# Binding a surface that is basic on one side and acidic on the other

How does one antibody surface satisfy a target patch whose charges disagree? The site pairs a helix rich in arginine and lysine with a neighboring loop that carries acidic residues, and greasy side chains sit between them. A side chain that suits one half may be repelled by the other, and a purely oily surface leaves the charges unanswered.

The target is UPF0102 protein DCE43_16810 from a Planctomycetaceae bacterium, possibly one domain of it. The binder is an antibody Fv, with a heavy chain (HC) and a light chain (LC). Every structure and every binding outcome here is a computational estimate drawn from predicted interfaces; none has been measured.

Target sequence: MTNRRHTRLGERGEQLAERHLVKLGMTVVERRHRTRRGEIDLVCRDGATLVFVEVKTRQSNRAGAPVASITPSKQRRLSRLALAYLKHHELLDCPARFDVVSVAFTENMPEPRIDHFRDAFPATGTDCFF

Starting binder: VH: EVQLVESGGGLIQPGGSLRLSCAASGFTFSSYSMSWVRQAPGKGLEWVSVITKRGSTYYADSVKGRFTISRDNSKNTLYLQMSSLRAEDTAVYYCARVSKSKLDYWGQGTMVTVSS VL: DIQMTQSPFTLSASVGDRVTITCRASQSVLDFLNWYQQKPGKAPKLLIYAISNLQSGVPSRFSGSESGTDFTLTISSLQPEDFATYYCQQTLFTPETFGQGTKVEIK

Numbering runs sequentially along each chain. Binder residues carry the label HC or LC; residues without one belong to the target.

In the starting model, the LC covers the basic helix: LC Glu96 forms a salt bridge with Lys87, and LC Glu66 forms others with Arg36 and Arg37. The HC faces the acidic loop, where HC Lys53 pairs with Glu90 and HC Thr52 hydrogen-bonds to Asp93.

## The light chain over the basic helix

What happens if the LC becomes more polar and more positive here? The first mutant combines three swaps: LC serine 28 to alanine, LC leucine 30 to lysine and LC phenylalanine 93 to arginine. Ser28 makes a backbone hydrogen bond to Arg80, Leu30 rests on Arg37 and Arg80, and Phe93 covers Arg80, Leu83 and Thr126. Predicted binding is strongly reduced, so the starting design remains the running best. The model is too uncertain to show new contacts. A plausible reason is repulsion, since two new positive charges face a basic surface, but the swaps are not separated.

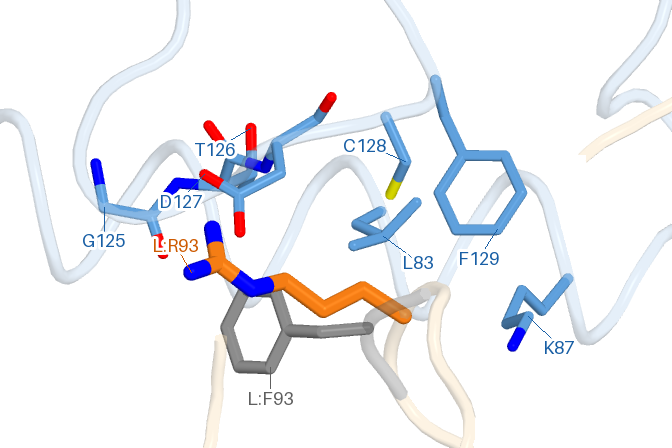
Close-up of LC phenylalanine 93 to arginine, laid onto the earlier design's pose, with the old side chain gray, the new one orange and target residues Leu83, Lys87, Gly125, Thr126, Asp127, Cys128 and Phe129 blue. The close-ups each come from a single predicted structure, whose polar contacts are dashed; the description keeps to bonds found in a majority of the models.

## The heavy chain at the acidic loop

Can CDR-H1 contribute? HC Ser33 has no lasting contact with the target, and the next mutant makes one swap, HC serine 33 to tyrosine. It is predicted to be beneficial and becomes the running best. Tyr33 now hydrogen-bonds to the backbone of Glu90 and Leu92 and lies against both residues, while HC Lys100 gains a backbone hydrogen bond to Glu90. Tyrosine probably helps because it is large, aromatic and polar at once.

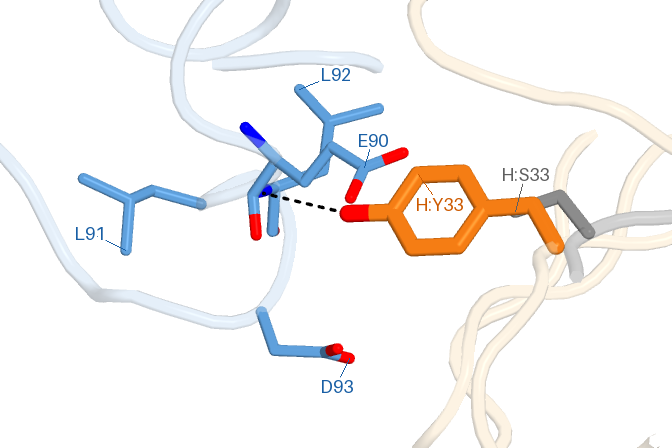
Close-up of HC serine 33 to tyrosine, with target residues Glu90, Leu91, Leu92 and Asp93.

Would bulkier, oilier side chains serve CDR-H2 near Asp93? This mutant pairs HC threonine 52 to tyrosine with HC arginine 54 to leucine. Thr52 hydrogen-bonds to Asp93, and Arg54 rests against the same residue. The pair is predicted to be strongly deleterious, and the running best stands. Tyr52 touches Leu92 and Asp93 without the hydrogen bond; Leu54 keeps contact with Asp93 and gains a backbone hydrogen bond to it. The hydrogen bond lost at position 52 may matter, though the pair leaves this unproven.

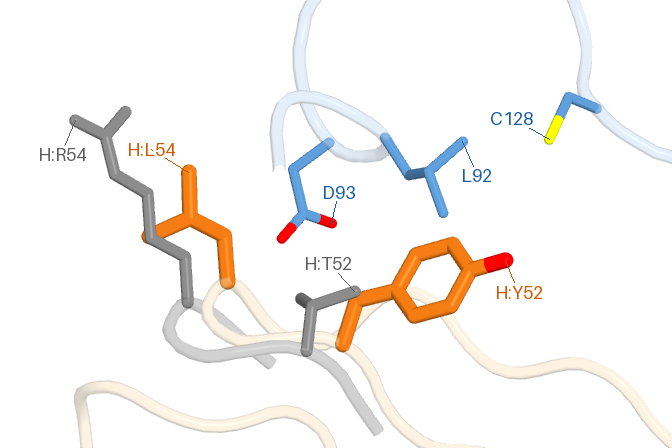
Close-up of HC threonine 52 to tyrosine and HC arginine 54 to leucine, with target residues Leu92, Asp93 and Cys128.

Does it matter which positive residue meets Glu90? HC Lys53 already forms a salt bridge there, and the swap is HC lysine 53 to arginine. Predicted binding is essentially unchanged, so the swap is not carried forward. Arg53 keeps the salt bridge and adds a hydrogen bond to Glu90's backbone. The likely reason for the small effect is that the charge pairing was already in place.

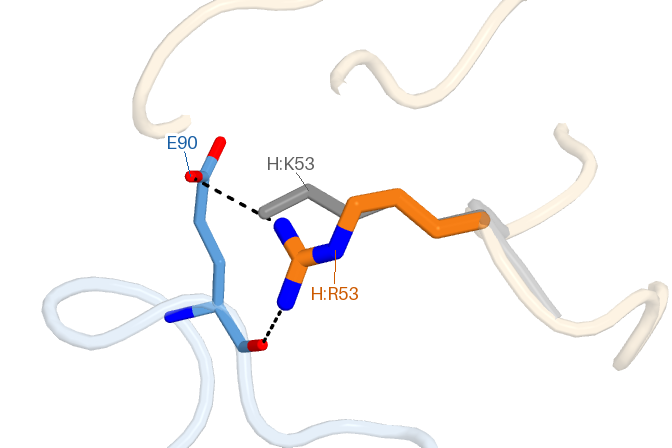
Close-up of HC lysine 53 to arginine, with target residue Glu90.

## CDR-L3, between helix and loop

What if that arginine returns alongside two aromatic changes? The mutant joins HC lysine 53 to arginine with LC phenylalanine 93 to tyrosine and LC threonine 94 to phenylalanine. Phe93 covers Arg80, Leu83 and Thr126; Thr94 touches Cys128 and Phe129. Predicted binding is improved, and all three swaps enter the running best. Tyr93 keeps its predecessor's contacts and adds a hydrogen bond to Arg80, while Phe94 reaches Lys87, Leu92 and Cys128. Some LC contacts with Arg80 and Arg37 disappear. Because Arg53 alone is nearly neutral, the added aromatic and polar contact in CDR-L3 is the likelier source of the gain, but the two LC swaps are not told apart.

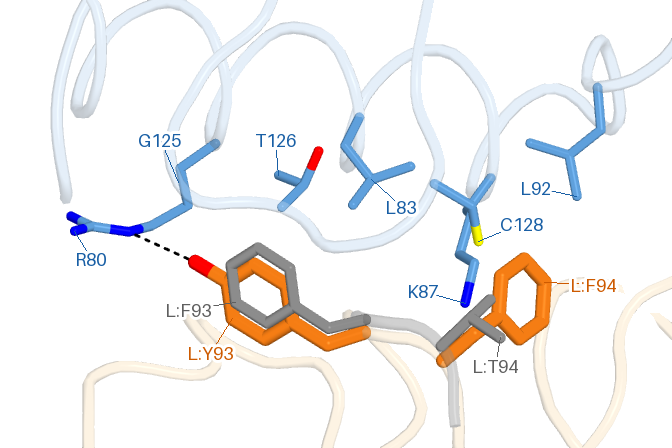
Close-up of LC phenylalanine 93 to tyrosine and LC threonine 94 to phenylalanine, with target residues Arg80, Leu83, Lys87, Leu92, Gly125, Thr126 and Cys128.

Are the exact side chains at LC 93 and 94 important? Here LC tyrosine 93 to histidine and LC phenylalanine 94 to leucine come with HC serine 101 to glycine. Tyr93 and Phe94 hold the contacts just described, whereas Ser101 has only a marginal one with Lys87. The mutant is predicted to be strongly deleterious, and the running best is kept. His93 merely grazes Arg80, Gly125 and Thr126, Leu94 shifts to Phe129, and Gly101 touches nothing lasting. The smaller LC side chains probably cover less of the target, although the three swaps remain entangled.

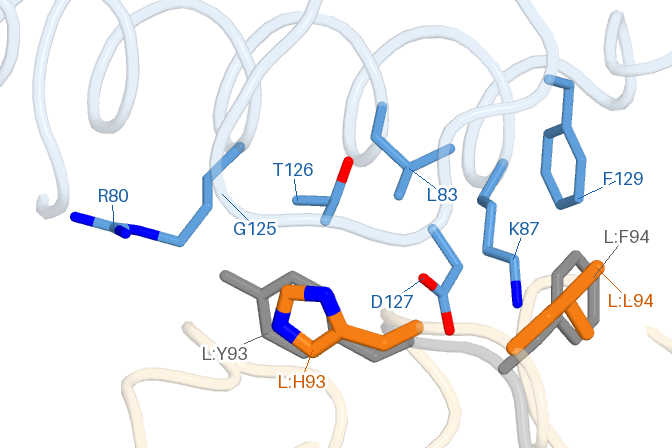
Close-up of LC tyrosine 93 to histidine and LC phenylalanine 94 to leucine, with target residues Arg80, Leu83, Lys87, Gly125, Thr126, Asp127 and Phe129.

## CDR-H1 and its neighbors

Can another ring replace the tyrosine in CDR-H1? HC Tyr33 hydrogen-bonds along the backbone from Glu90 to Leu92, and the single swap is HC tyrosine 33 to histidine. Predicted binding is reduced, so Tyr33 stays. His33 has only a slight contact with Leu92, and hydrogen bonds from HC Arg53, Arg54 and Lys100 vanish as well. Histidine's smaller ring is the likely shortfall.

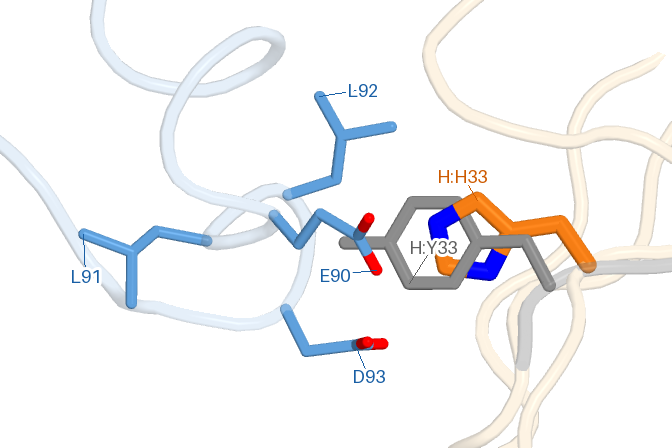
Close-up of HC tyrosine 33 to histidine, with target residues Glu90, Leu91, Leu92 and Asp93.

Could a large ring in CDR-H3 accompany a smaller residue in CDR-L3? The swaps are HC serine 99 to tryptophan and LC phenylalanine 94 to valine. Ser99 only brushes Glu90, while Phe94 covers Lys87, Leu92 and Cys128. Predicted binding is strongly reduced, and neither swap is kept. Trp99 does settle against Glu90, but Val94 retains just a faint contact with Asp127. Valine is probably too small to replace phenylalanine's coverage, though Trp99 could also contribute.

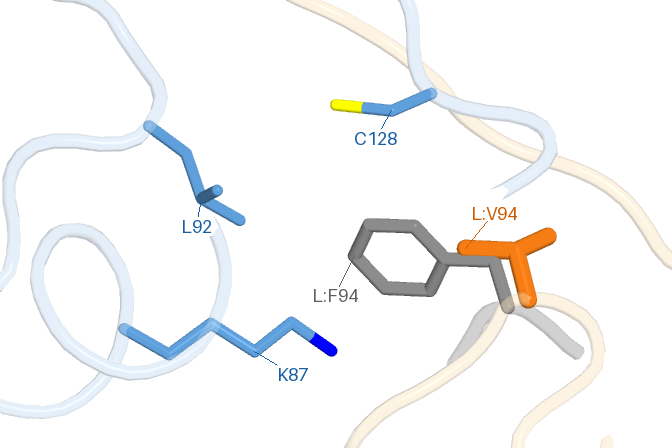
Close-up of LC phenylalanine 94 to valine, with target residues Lys87, Leu92 and Cys128.

Do opposite charges, placed by simple matching, help? The mutant has HC threonine 52 to lysine, near Asp93, and LC tyrosine 93 to aspartate, near Arg80. Thr52 hydrogen-bonds to Asp93 and touches Leu92; Tyr93 hydrogen-bonds to Arg80 and covers Leu83 and Thr126. The result is predicted to be strongly deleterious, leaving the running best in place. No trustworthy contacts emerge for either new residue, so the model cannot explain the loss.

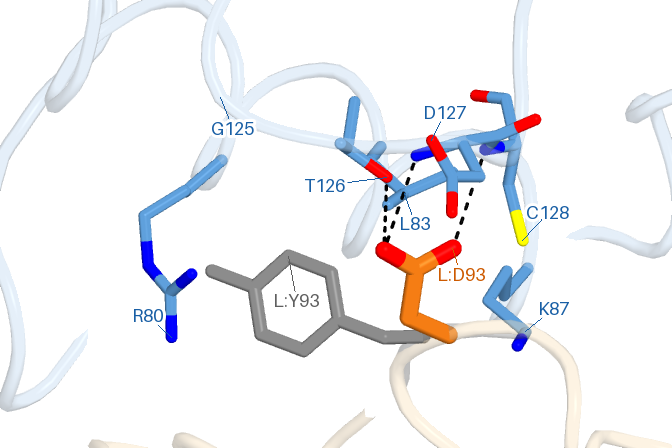
Close-up of LC tyrosine 93 to aspartate, with target residues Arg80, Leu83, Lys87, Gly125, Thr126, Asp127 and Cys128.

## CDR-H2 toward the target's end

Can longer side chains reach further? This mutant combines HC serine 56 to arginine, LC serine 28 to methionine and LC isoleucine 51 to leucine. HC Ser56 hydrogen-bonds to Asp93, LC Ser28 touches Arg80, and Ile51 has slight contact with Arg36 and Arg37. Predicted binding is improved, and the trio joins the running best. Arg56 hydrogen-bonds to the backbone of Leu92 and Cys128 and rests on Phe130; Met28 covers Arg37 and Arg80; Leu51 still only grazes Arg36. Greater side-chain length at HC 56 and LC 28 may explain the gain, but no swap is isolated.

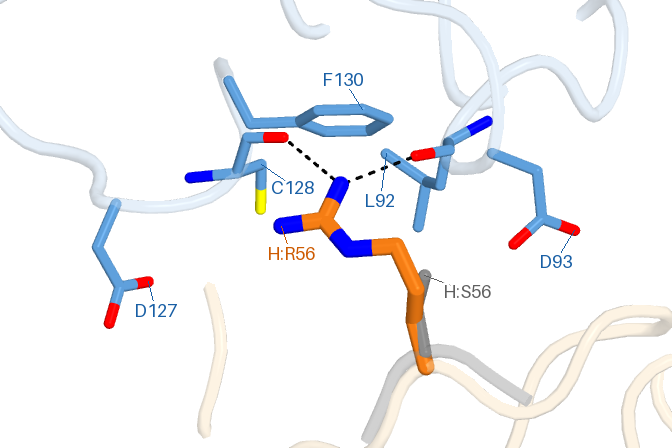
Close-up of HC serine 56 to arginine, with target residues Leu92, Asp93, Asp127, Cys128 and Phe130.

Would an aliphatic residue do at HC 33, with a neutral one at LC 96? The swaps are HC tyrosine 33 to isoleucine and LC glutamate 96 to glutamine. Tyr33 bonds to and covers Glu90 and Leu92; Glu96 holds its salt bridge with Lys87. The mutant is predicted to be strongly deleterious, and the running best is unchanged. Ile33 barely meets Leu92, and Gln96 has only a weak contact with Lys87. Lost polar contact and lost charge pairing both fit, in unknown proportion.

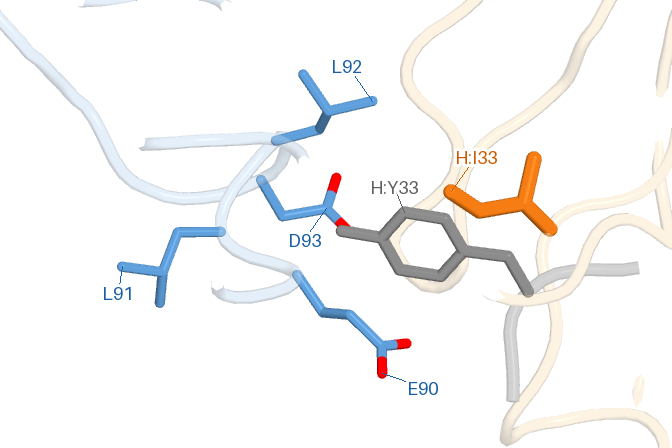
Close-up of HC tyrosine 33 to isoleucine, with target residues Glu90, Leu91, Leu92 and Asp93.

Is a long, charged residue needed at HC 54? Arg54 lies against Asp93 and makes a backbone hydrogen bond to it; the swap is HC arginine 54 to serine. It is predicted to be about neutral, so Arg54 remains. Ser54 keeps both contacts and adds a side-chain hydrogen bond to Asp93, while HC Thr52 loses its contact with Leu92. Serine is small but polar, which probably lets it suit Asp93 about as well.

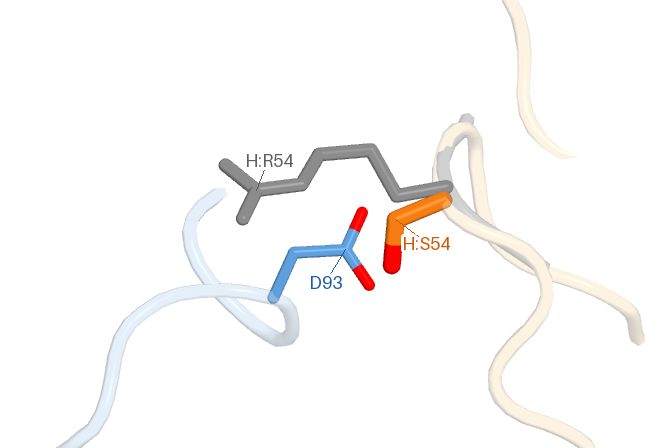
Close-up of HC arginine 54 to serine, with target residue Asp93.

## Where CDR-H1, CDR-H2 and CDR-H3 surround the loop

Can two residues already in contact be enlarged? The swaps are HC tyrosine 58 to tryptophan and HC lysine 100 to arginine. Tyr58 touches Cys128, and Lys100 rests on Glu90 with a backbone hydrogen bond. Predicted binding is improved, and both swaps enter the running best. Trp58 covers Leu92 and Cys128 and hydrogen-bonds to Asp127; Arg100 keeps its hold on Glu90 and adds a hydrogen bond to His88's backbone. The larger side chains likely extend the contact, with credit undivided.

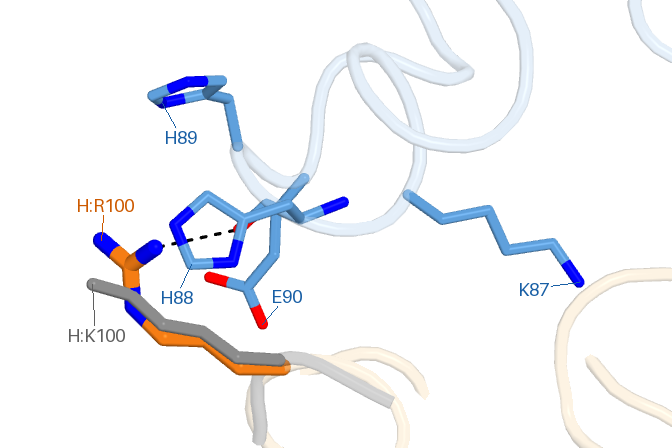
Close-up of HC lysine 100 to arginine, with target residues Lys87, His88, His89 and Glu90.

Might a positive charge at HC 33 do better beside Glu90? HC tyrosine 33 to arginine is joined by HC arginine 100 to glutamine. Tyr33 makes its usual contacts with Glu90 and Leu92, and Arg100 those with His88 and Glu90. Predicted binding is reduced, and both swaps are dropped. Arg33 gains a salt bridge with Glu90 but sits near the like-charged Lys87; Gln100 keeps only its backbone hydrogen bond, and HC Arg53 loses its salt bridge. Repulsion from Lys87 may offset the new pairing, though Gln100 could share the blame.

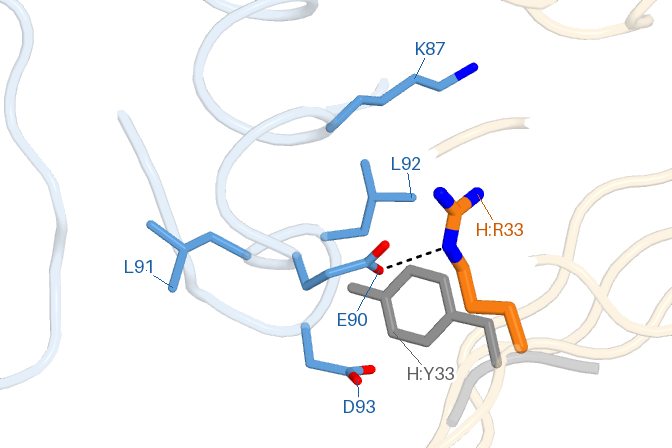
Close-up of HC tyrosine 33 to arginine, with target residues Lys87, Glu90, Leu91, Leu92 and Asp93.

The overall best is therefore the mutant that brought in HC Trp58 and HC Arg100, on top of the earlier accepted swaps. Its predicted binding is far better than that of the starting design.

Final binder: VH: EVQLVESGGGLIQPGGSLRLSCAASGFTFSSYYMSWVRQAPGKGLEWVSVITRRGRTWYADSVKGRFTISRDNSKNTLYLQMSSLRAEDTAVYYCARVSRSKLDYWGQGTMVTVSS VL: DIQMTQSPFTLSASVGDRVTITCRASQMVLDFLNWYQQKPGKAPKLLIYALSNLQSGVPSRFSGSESGTDFTLTISSLQPEDFATYYCQQTLYFPETFGQGTKVEIK

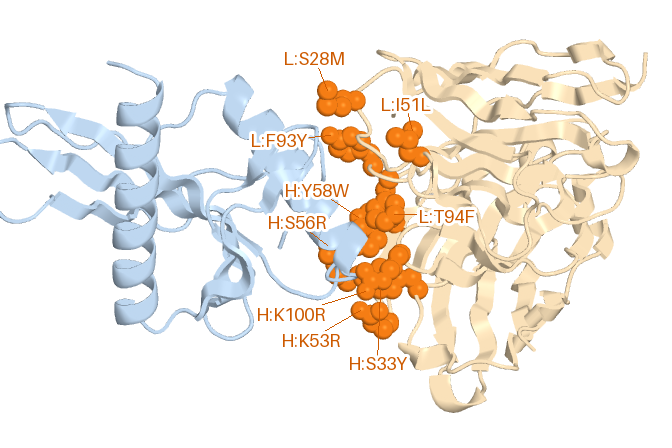
The whole final complex, with the target pale blue, the binder pale orange and the side chains that differ from the start shown as orange spheres.

## What this target wants from a binder

The predictions favor a divided surface. Against the acidic loop, HC 33 carries the clearest lesson: tyrosine is favored over serine and histidine in single swaps, and isoleucine and arginine also appear only in weaker mutants. HC 53 wants a positive charge for Glu90, and lysine or arginine serves about equally. HC 54 tolerates arginine or serine beside Asp93. Threonine at HC 52 is worth keeping, since tyrosine and lysine there both belong to failed combinations.

Arginine at HC 56 and 100 and tryptophan at HC 58 offer long or broad contacts, but each arrived with companions, so their separate worth is unsettled.

Over the basic helix, the predictions favor tyrosine at LC 93 and phenylalanine at LC 94. Arginine, histidine and aspartate at 93, and leucine and valine at 94, occur only in strongly weakened mutants, always with other swaps. Glutamate at LC 96 suits Lys87, and LC Glu66, never varied, pairs with Arg36 and Arg37. What to avoid, with the same caution about combinations, is added positive charge on the LC face, shrinking the CDR-L3 aromatics, and trusting charge matching alone.